Designing a minibinder against phosphoglycolate phosphatase

The target was a chromosomal phosphoglycolate phosphatase from Actinomycetes.

Target sequence: MTVPACGSPPAPAAPSDHGSRALLLDLDGVLLDTRPVMRRAWQRVQEVHGVALPFRDYERHLGREFGDIMQRLGVTDAEAVRQTYEAESVATAHLAEEFAGIVETLHAFVAADWRLGVVTSKHVDRAAPLLARLGCPFATIRTPAGAGRTKPAPDPLLLALVDLGVDPAAAVYVGDMAVDQESAARACVPYVHAAWGYGQPTAPDPETAASPKELLSLLLPAKQLVEGSTV

Starting binder sequence: HHSSRRREAALRELEEYLRLFRRQYRRFMRRMRRRRSHHSHHSHSSRSGGDDDEDRRRADDEAAAWDLRVLAAIADAMADSLEDLARQ

Co-folded model of the target and the binder:
């Protein structure tokens, strides 16, 4: 059975009857530049398992859960490959850097009384240490180890909203891949595309931020943005 | 045993979705109650300003429609979980 997509949600920043707002974000390509880590981990997979598929083939499926990617690539021995990938990913996690301005941006949202959440297809063992480095108060972190289907299904976003006690209309999901945009549409959550990440938006064209700082301009009232001005 | 674990996950998922559904339903009902009350007040008073009232009523209807779309999305997710359960 095909789950019909929710219609076009209203523009972000409309006041909610509930008062509380939530910013939900993907990890890879949004919070942290993890591509160098992913490239090293896939290189190790190629070396250990003789997988001929280049990183470009793996990269095409970013945003999906690892097992889903392996199935789409036709990789046999997916569990053994996962173990190799994850070990190298952990060993080289230091290569991941936060995107410029993201931490300051997140703190500005917290100061504006937004709740923060992470919705990622990265397994908790790899995601949790990376997120801890940011020093931001995430009230929920949804990974594939939790209940529900994975992106592009709406489940991870809906379950994050359960954790936060926030209605979909009062949340915004920030992602960088087509699966993120589709997941948000199906969850009836307003979506902002992170143009600094790895993928391109799909039709219909979403609201797009060119940098983490632009999220503030798009989503916060003008009076909350004027404090940093100097003459 | 694999079937039992998958069944348990589906049931937990349904309970979480049900919490969100109830929350959204209450929001929808509060909005519809305000719309009825606002309409009733305008009907009884000799107030002017019909353009502003009509704009407000249109906005309330659009928000209520959005609330219903959210409920439909949650219901679809719950239906998928039940279909997975039935296949076990």
């Amino acid at each position: 059975m095909t789950v019909p997509a929710c219609g076009s949600p209203p523009a972000p920043a409309a006041p909610s009857d509930h008062g509380s707002r939530a910013l939900l974000l993907d990890l890879d390509g949004v919070l942290l530049d993890t591509r160098p880590v992913m490239r090293r981990a896939w290189q190790r997979v190629q070396e250990v398992h003789g997988v001929a598929l280049p990183f470009r083939d793996y990269e095409r499926h970013l945003g999906r859960e690892f097992g889903d990617i392996m199935q789409r690539l036709g990789v046999t021995d997916a569990e053994a490959v996962r173990q190799t990938y994850e070990a190298e990913s952990v060993a080289t996690a230091h290569l991941a850097e936060e995107f410029a301005g993201i931490v300051e941006t997140l703190h500005a949202f917290v100061a504006a009384d937004w709740r923060l959440g992470v919705v990622t297809s990265k397994h908790v063992d790899r995601a949790a240490p990376l997120l801890a480095r940011l020093g931001c108060p995430f009230a929920t972190i949804r990974t594939p180890a939790g209940a529900g289907r994975t992106k592009p299904a709406p489940d991870p976003l809906l379950l994050a909203l359960v954790d936060l006690g926030v209605d979909p209309a009062a949340a915004v999901y920030v992602g960088d891949m087509a699966v993120d945009q589709e997941s948000a549409a199906r969850a009836c959550v307003p979506y902002v595309h992170a143009a600094w990440g790895y993928g391109q938006p799909t039709a219909p064209d979403p609201e797009t931020a060119a940098s983490p700082k632009e999220l503030l301009s798009l989503l916060l009232p003008a009076k909350q943005l004027v404090e940093g001005s100097t003459v | 045993h694999h079937s039992s674990r998958r069944r348990e996950a589906a049931l937990r998922e349904l309970e979480e979705y049900l919490r969100l559904f109830r929350r959204q339903y209450r929001r929808f009902m509060r909005r519809m109650r305000r719309r009825r009350s606002h309409h009733s007040h305008h009907s009884h008073s000799s107030r002017s300003g019909g353009d502003d009232d009509e704009d407000r009523r249109r906005a309330d209807d659009e928000a209520a429609a959005w609330d219903l779309r959210v409920l439909a999305a949650i219901a679809d997710a719950m239906a998928d979980s039940l279909e997975d359960l039935a296949r076990q």

Every structure described here, and every gain, loss or lack of effect, was computed rather than measured.

1. The first candidate made the binder changes Glu13Pro + Arg23Asn + Arg30Asp, all in helix 1. Glu13 lay near the like-charged target Asp155, Arg23 engaged target Gly165 and Asp167, and Arg30 had no lasting contact. The combination was predicted to be neutral and was not kept. Pro13 met target Ala147, while Asn23 and Asp30 held nothing. Relief of repulsion may have offset the lost bonds.

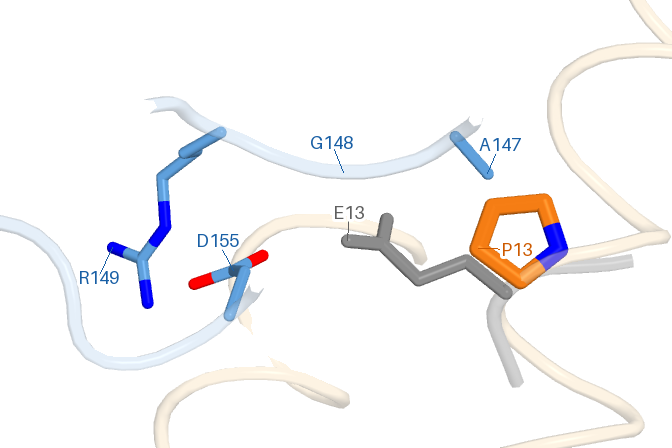
Glu13Pro near target Ala147, Gly148, Arg149 and Asp155, with the old side chain gray, the new one orange and target residues blue. Only one of the repeated predictions is pictured each time, with dashes for its possible hydrogen bonds; the text counts only contacts that most of the models share.

2. Tyr17Gly removed a ring that lay against target Asp155, Leu158 and Leu159 and hydrogen-bonded to Asp155. The calculation disfavored it, and no reliable binding arrangement emerged. Glycine probably left the leucines uncovered and may also have weakened the helix.

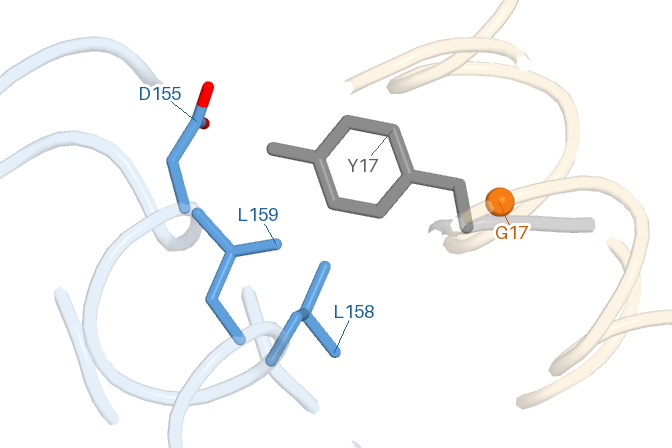
Tyr17Gly, overlaid on the earlier pose, with target Asp155, Leu158 and Leu159.

3. Glu16Phe replaced a residue that formed a salt bridge with target Arg142 and rested on Leu159 and Val162. The predicted effect was negative. The binder could not be placed with confidence, perhaps because the rigid ring was too bulky here.

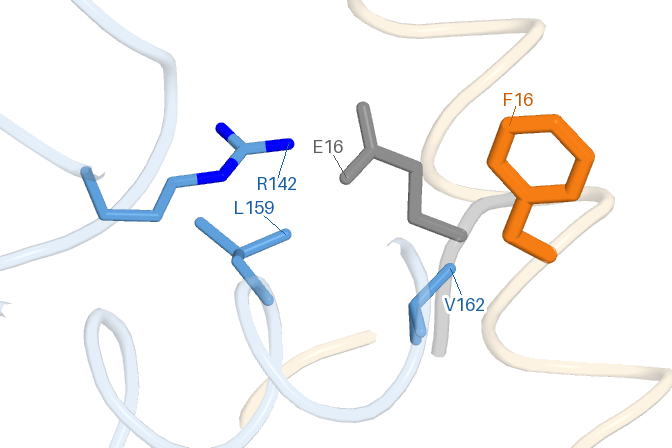
Glu16Phe with target Arg142, Leu159 and Val162.

4. Asp76Arg reversed a charge in helix 2, where the aspartate touched target Val3. The change was predicted to be neutral and was dropped. Arg76 found no steady partner, but binder Ala77 and Asp84 formed bonds to target Arg149, possibly in compensation.

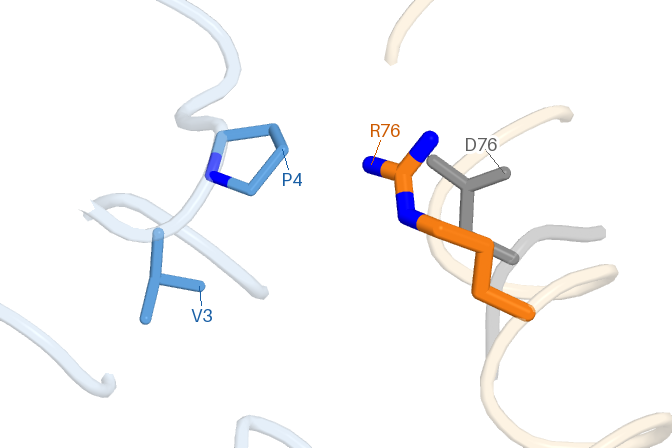
Asp76Arg with target Val3 and Pro4.

5. Leu20Glu altered a side chain seated on target Leu158 and Val162. This candidate was disfavored by the calculation and had no dependable pose. Burying a carboxylate against these nonpolar residues would probably cost hydration with little in return.

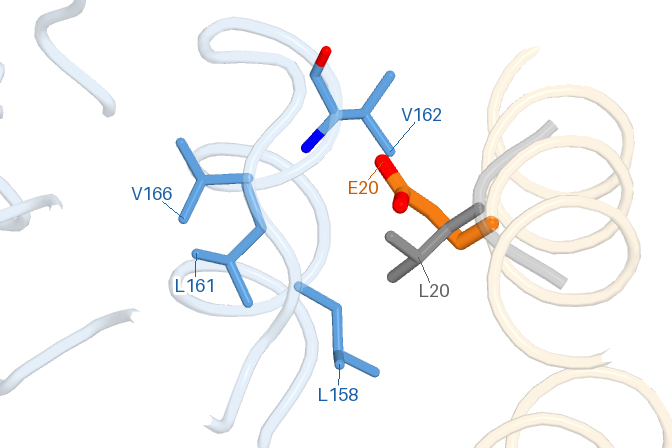
Leu20Glu, overlaid on the earlier pose, with target Leu158, Leu161, Val162 and Val166.

6. The next candidate combined Tyr17Phe + Trp66Tyr + Ala77Thr. Tyr17 covered target Asp155, Leu158 and Leu159; Trp66, in helix 2, spread over target Cys6, Ser8, Pro9, Pro10, Ala169 and Cys188; Ala77 grazed target Arg149 and Leu158. The predicted effect was strongly positive, and this became the best design so far. Phe17 kept the packing without the hydrogen bond, Tyr66 bonded to the backbone of target Cys188, and Thr77 reached Leu158. Closer nonpolar fit and the new bond may both have helped, but no single change could be credited.

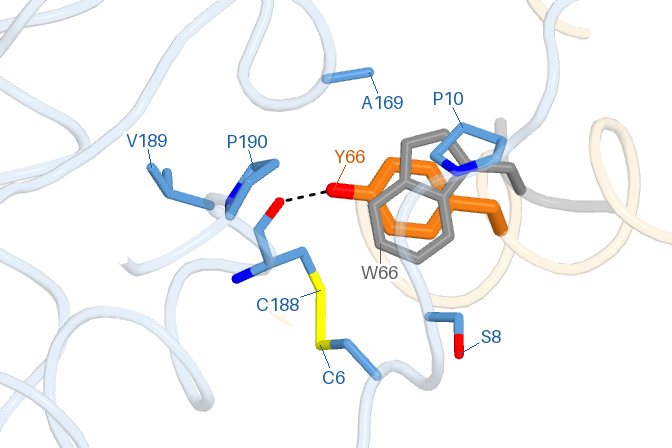
Trp66Tyr with target Cys6, Ser8, Pro10, Ala169, Cys188, Val189 and Pro190.

7. Glu16Ala shortened the glutamate that paired with target Arg142, touched Leu159 and Val162, and lay near the like-charged Asp163. It was predicted to be beneficial and was carried forward. Ala16 touched only Val162. Removing the repulsion with a small, helix-favoring residue apparently outweighed the lost salt bridge, whereas phenylalanine had added bulk.

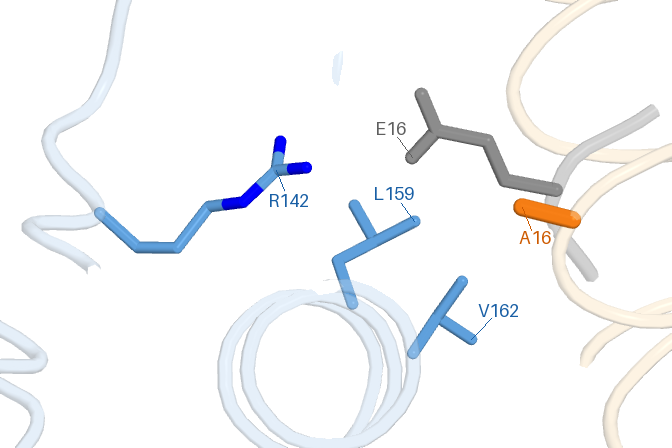
Glu16Ala with target Arg142, Leu159 and Val162.

8. Val70Arg changed a helix 2 residue that sat against target Pro168 and Cys188. The calculation strongly disfavored it. Arginine reached the same residues, but the binder shifted and its Tyr66 lost target Ala169. A long, charged side chain seemed to fit this nonpolar site poorly.

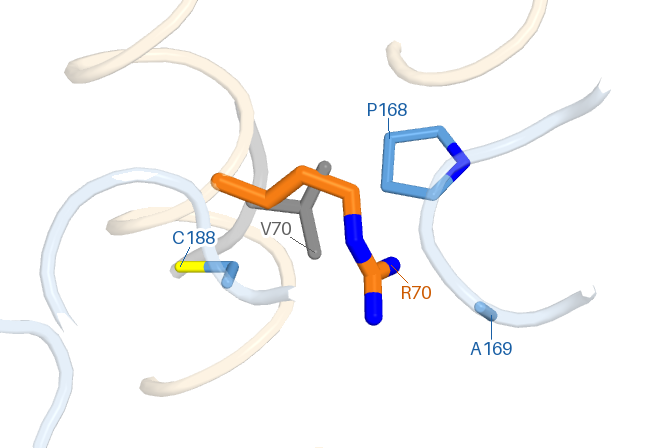
Val70Arg with target Pro168, Ala169 and Cys188.

9. Arg6Leu + Glu13Leu + Tyr66Trp came next. Arg6 brushed target Ala147, Glu13 now rested on target Leu159, and Tyr66 lay along target Ser8 to Pro10, Ala169 and Cys188. The predicted effect was negligible, and the changes were discarded. Leu6 made no steady contact, Leu13 added target Ala147 and Gly148, and Trp66 kept most of the packing without the bond to Cys188. Binder Gln24 and Arg27 lost their bonds to target Asp167, so gains and losses may have canceled.

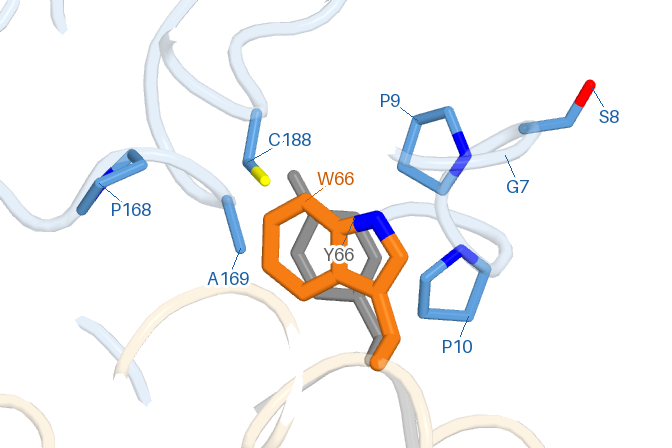
Tyr66Trp with target Gly7 to Pro10, Pro168, Ala169 and Cys188.

10. Arg6Lys conserved the charge of a helix 1 residue that only skimmed target Ala147. It was predicted to be neutral and was not retained. Lysine settled against Ala147, a peripheral contact that seemed to be worth little.

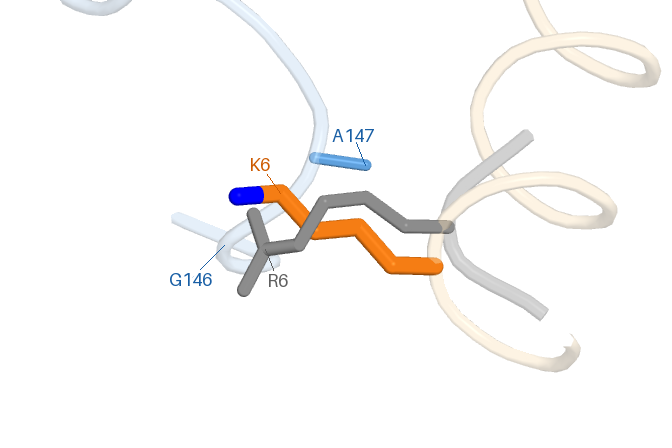
Arg6Lys with target Gly146 and Ala147.

11. Glu62Thr concerned a helix 2 residue with no persistent target partner. The calculation showed no preference, and glutamate stayed. Threonine found no partner either, consistent with a position outside the interface.

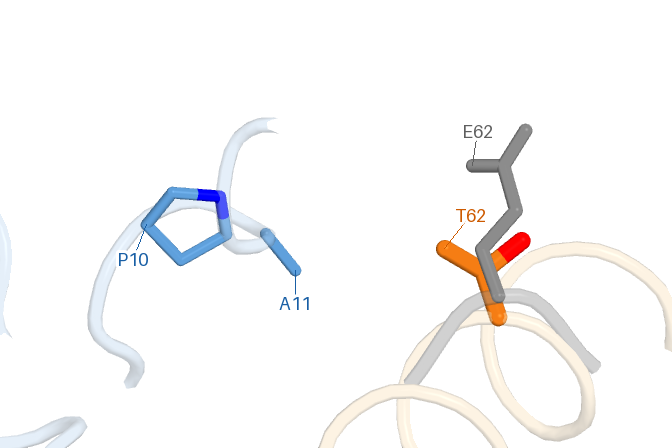
Glu62Thr with target Pro10 and Ala11.

12. Glu13Leu, now alone, replaced the glutamate resting on target Leu159. The predicted effect was negligible, so it was set aside. Leucine kept that contact and added target Ala147, but extra nonpolar surface apparently brought no net gain here.

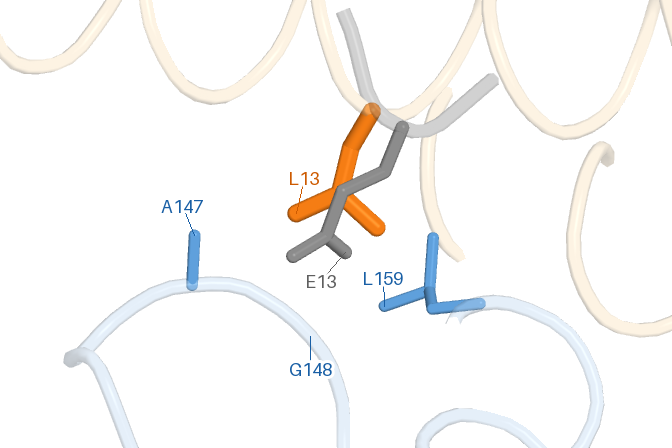
Glu13Leu with target Ala147, Gly148 and Leu159.

13. Ala16Met + Leu20Trp + Ser81Arg enlarged three side chains. Ala16 touched target Val162, Leu20 touched target Leu158 and Val162, and Ser81 in helix 2 grazed target Arg149 and Asp155. The set was predicted to be deleterious. Met16 stayed on Val162, Trp20 extended to target Leu161 and Pro168, and Arg81 made only glancing contacts, while binder Arg23 lost its salt bridge to target Asp167. Crowding was plausible, though the responsible change was not isolated.

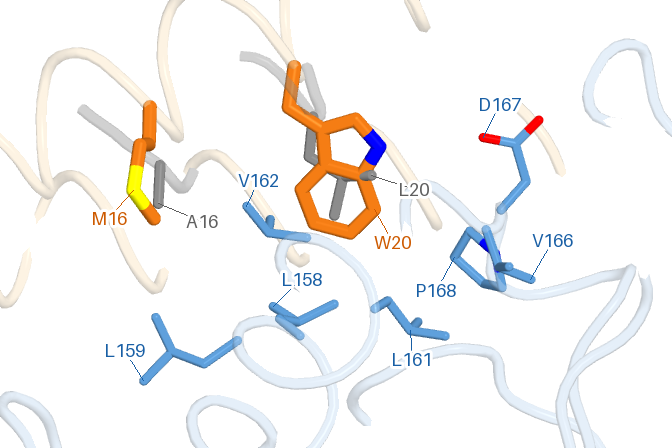
Leu20Trp and Ala16Met with target Leu158, Leu159, Leu161, Val162 and Val166 to Pro168.

14. Glu13Ser put a small polar residue in place of the glutamate on target Leu159. It was predicted to be neutral and was not adopted. Serine hardly reached target Ala147 or Leu159, suggesting that the glutamate had contributed little overall.

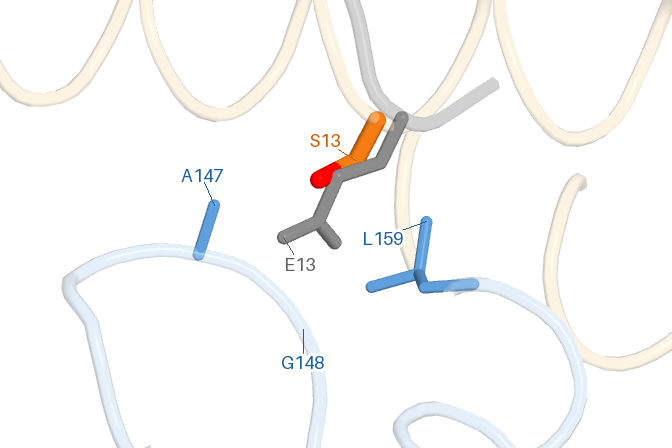
Glu13Ser with target Ala147, Gly148 and Leu159.

15. Arg19Lys exchanged basic residues in helix 1, where arginine just brushed target Val162. The calculation favored neither, and arginine remained. Lysine was equally marginal, which probably explained the indifference.

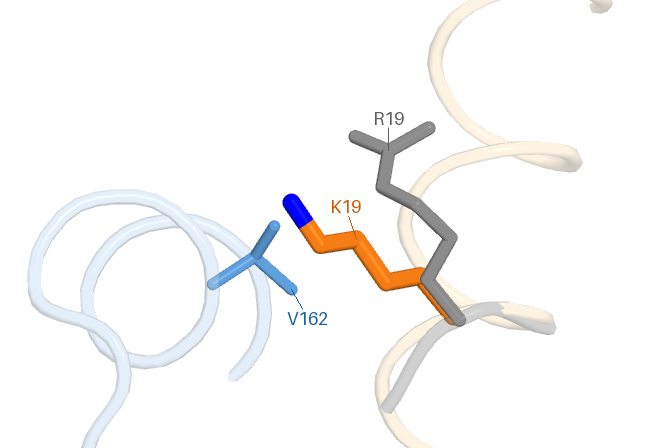
Arg19Lys with target Val162.

16. Leu20Tyr introduced a ring where leucine lay on target Leu158 and Val162. The predicted effect was neutral, and leucine was kept. Tyrosine traded Leu158 for target Leu161 and Pro168 and hydrogen-bonded to the backbone of Val166, while binder Ala16 lost target Val162. Unlike glutamate, it preserved nonpolar packing, apparently in an even exchange.

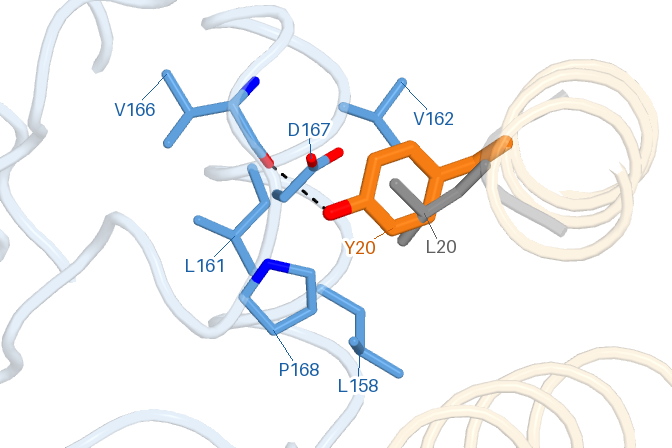
Leu20Tyr with target Leu158, Leu161, Val162 and Val166 to Pro168.

17. Glu13Asp trimmed one methylene from the acid resting on target Leu159. It was favored by the calculation and became the best design so far. Asp13 still touched Leu159, and binder Tyr66 gained a hydrogen bond to the backbone of target Ala169. The local contacts did not explain the gain. The shorter acid may have placed its charge better relative to nearby target Arg142, although no salt bridge appeared.

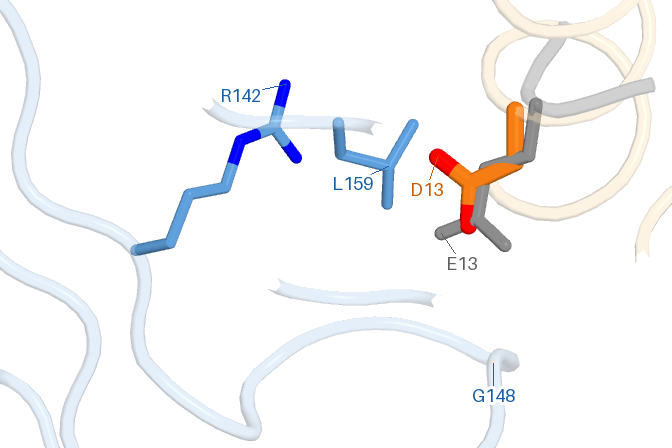
Glu13Asp with target Arg142, Gly148 and Leu159.

18. Asp13Lys reversed the charge of the residue against target Leu159. The predicted effect was strongly negative, and aspartate stayed. Lysine kept that contact and bonded to the backbone of target Ala147, but binder Tyr66 lost its bond to target Ala169. Since uncharged residues had been tolerated here, repulsion from target Arg142 was a plausible cause.

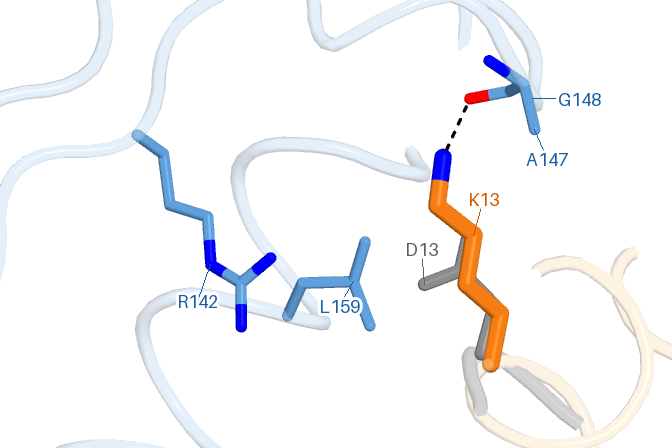
Asp13Lys with target Arg142, Ala147, Gly148 and Leu159.

The best design overall was candidate 17, carrying Glu13Asp + Glu16Ala + Tyr17Phe + Trp66Tyr + Ala77Thr. The calculation strongly favored it over the start and modelled its interface with confidence.

Final binder sequence: HHSSRRREAALRDLEAFLRLFRRQYRRFMRRMRRRRSHHSHHSHSSRSGGDDDEDRRRADDEAAAYDLRVLAAIADTMADSLEDLARQ

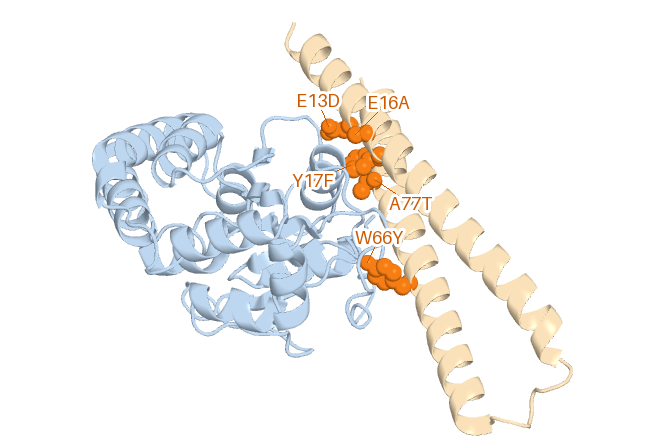
The final complex, with the target pale blue, the binder pale orange and side chains that differ from the start as orange spheres.

Against this target, the predictions favored nonpolar coverage of target Leu158, Leu159 and Val162 by helix 1: a small residue at binder position 16, an aromatic ring at 17, and leucine or tyrosine at 20. Aspartate was preferred at 13. In helix 2, they favored keeping the compact Val70 against target Cys188, beside an aromatic residue at 66, where tyrosine also bonded to the target backbone. Polar contacts flanked this core in the final model, with binder Arg23, Gln24 and Arg27 on target Asp167, and binder Asp76 and Asp80 on target Arg149, though their individual worth was not established. Binder positions 6, 19 and 62 tolerated the changes tried. The predictions disfavored glycine at 17, phenylalanine at 16, an acid at 20, and positive charge at 13 or 70.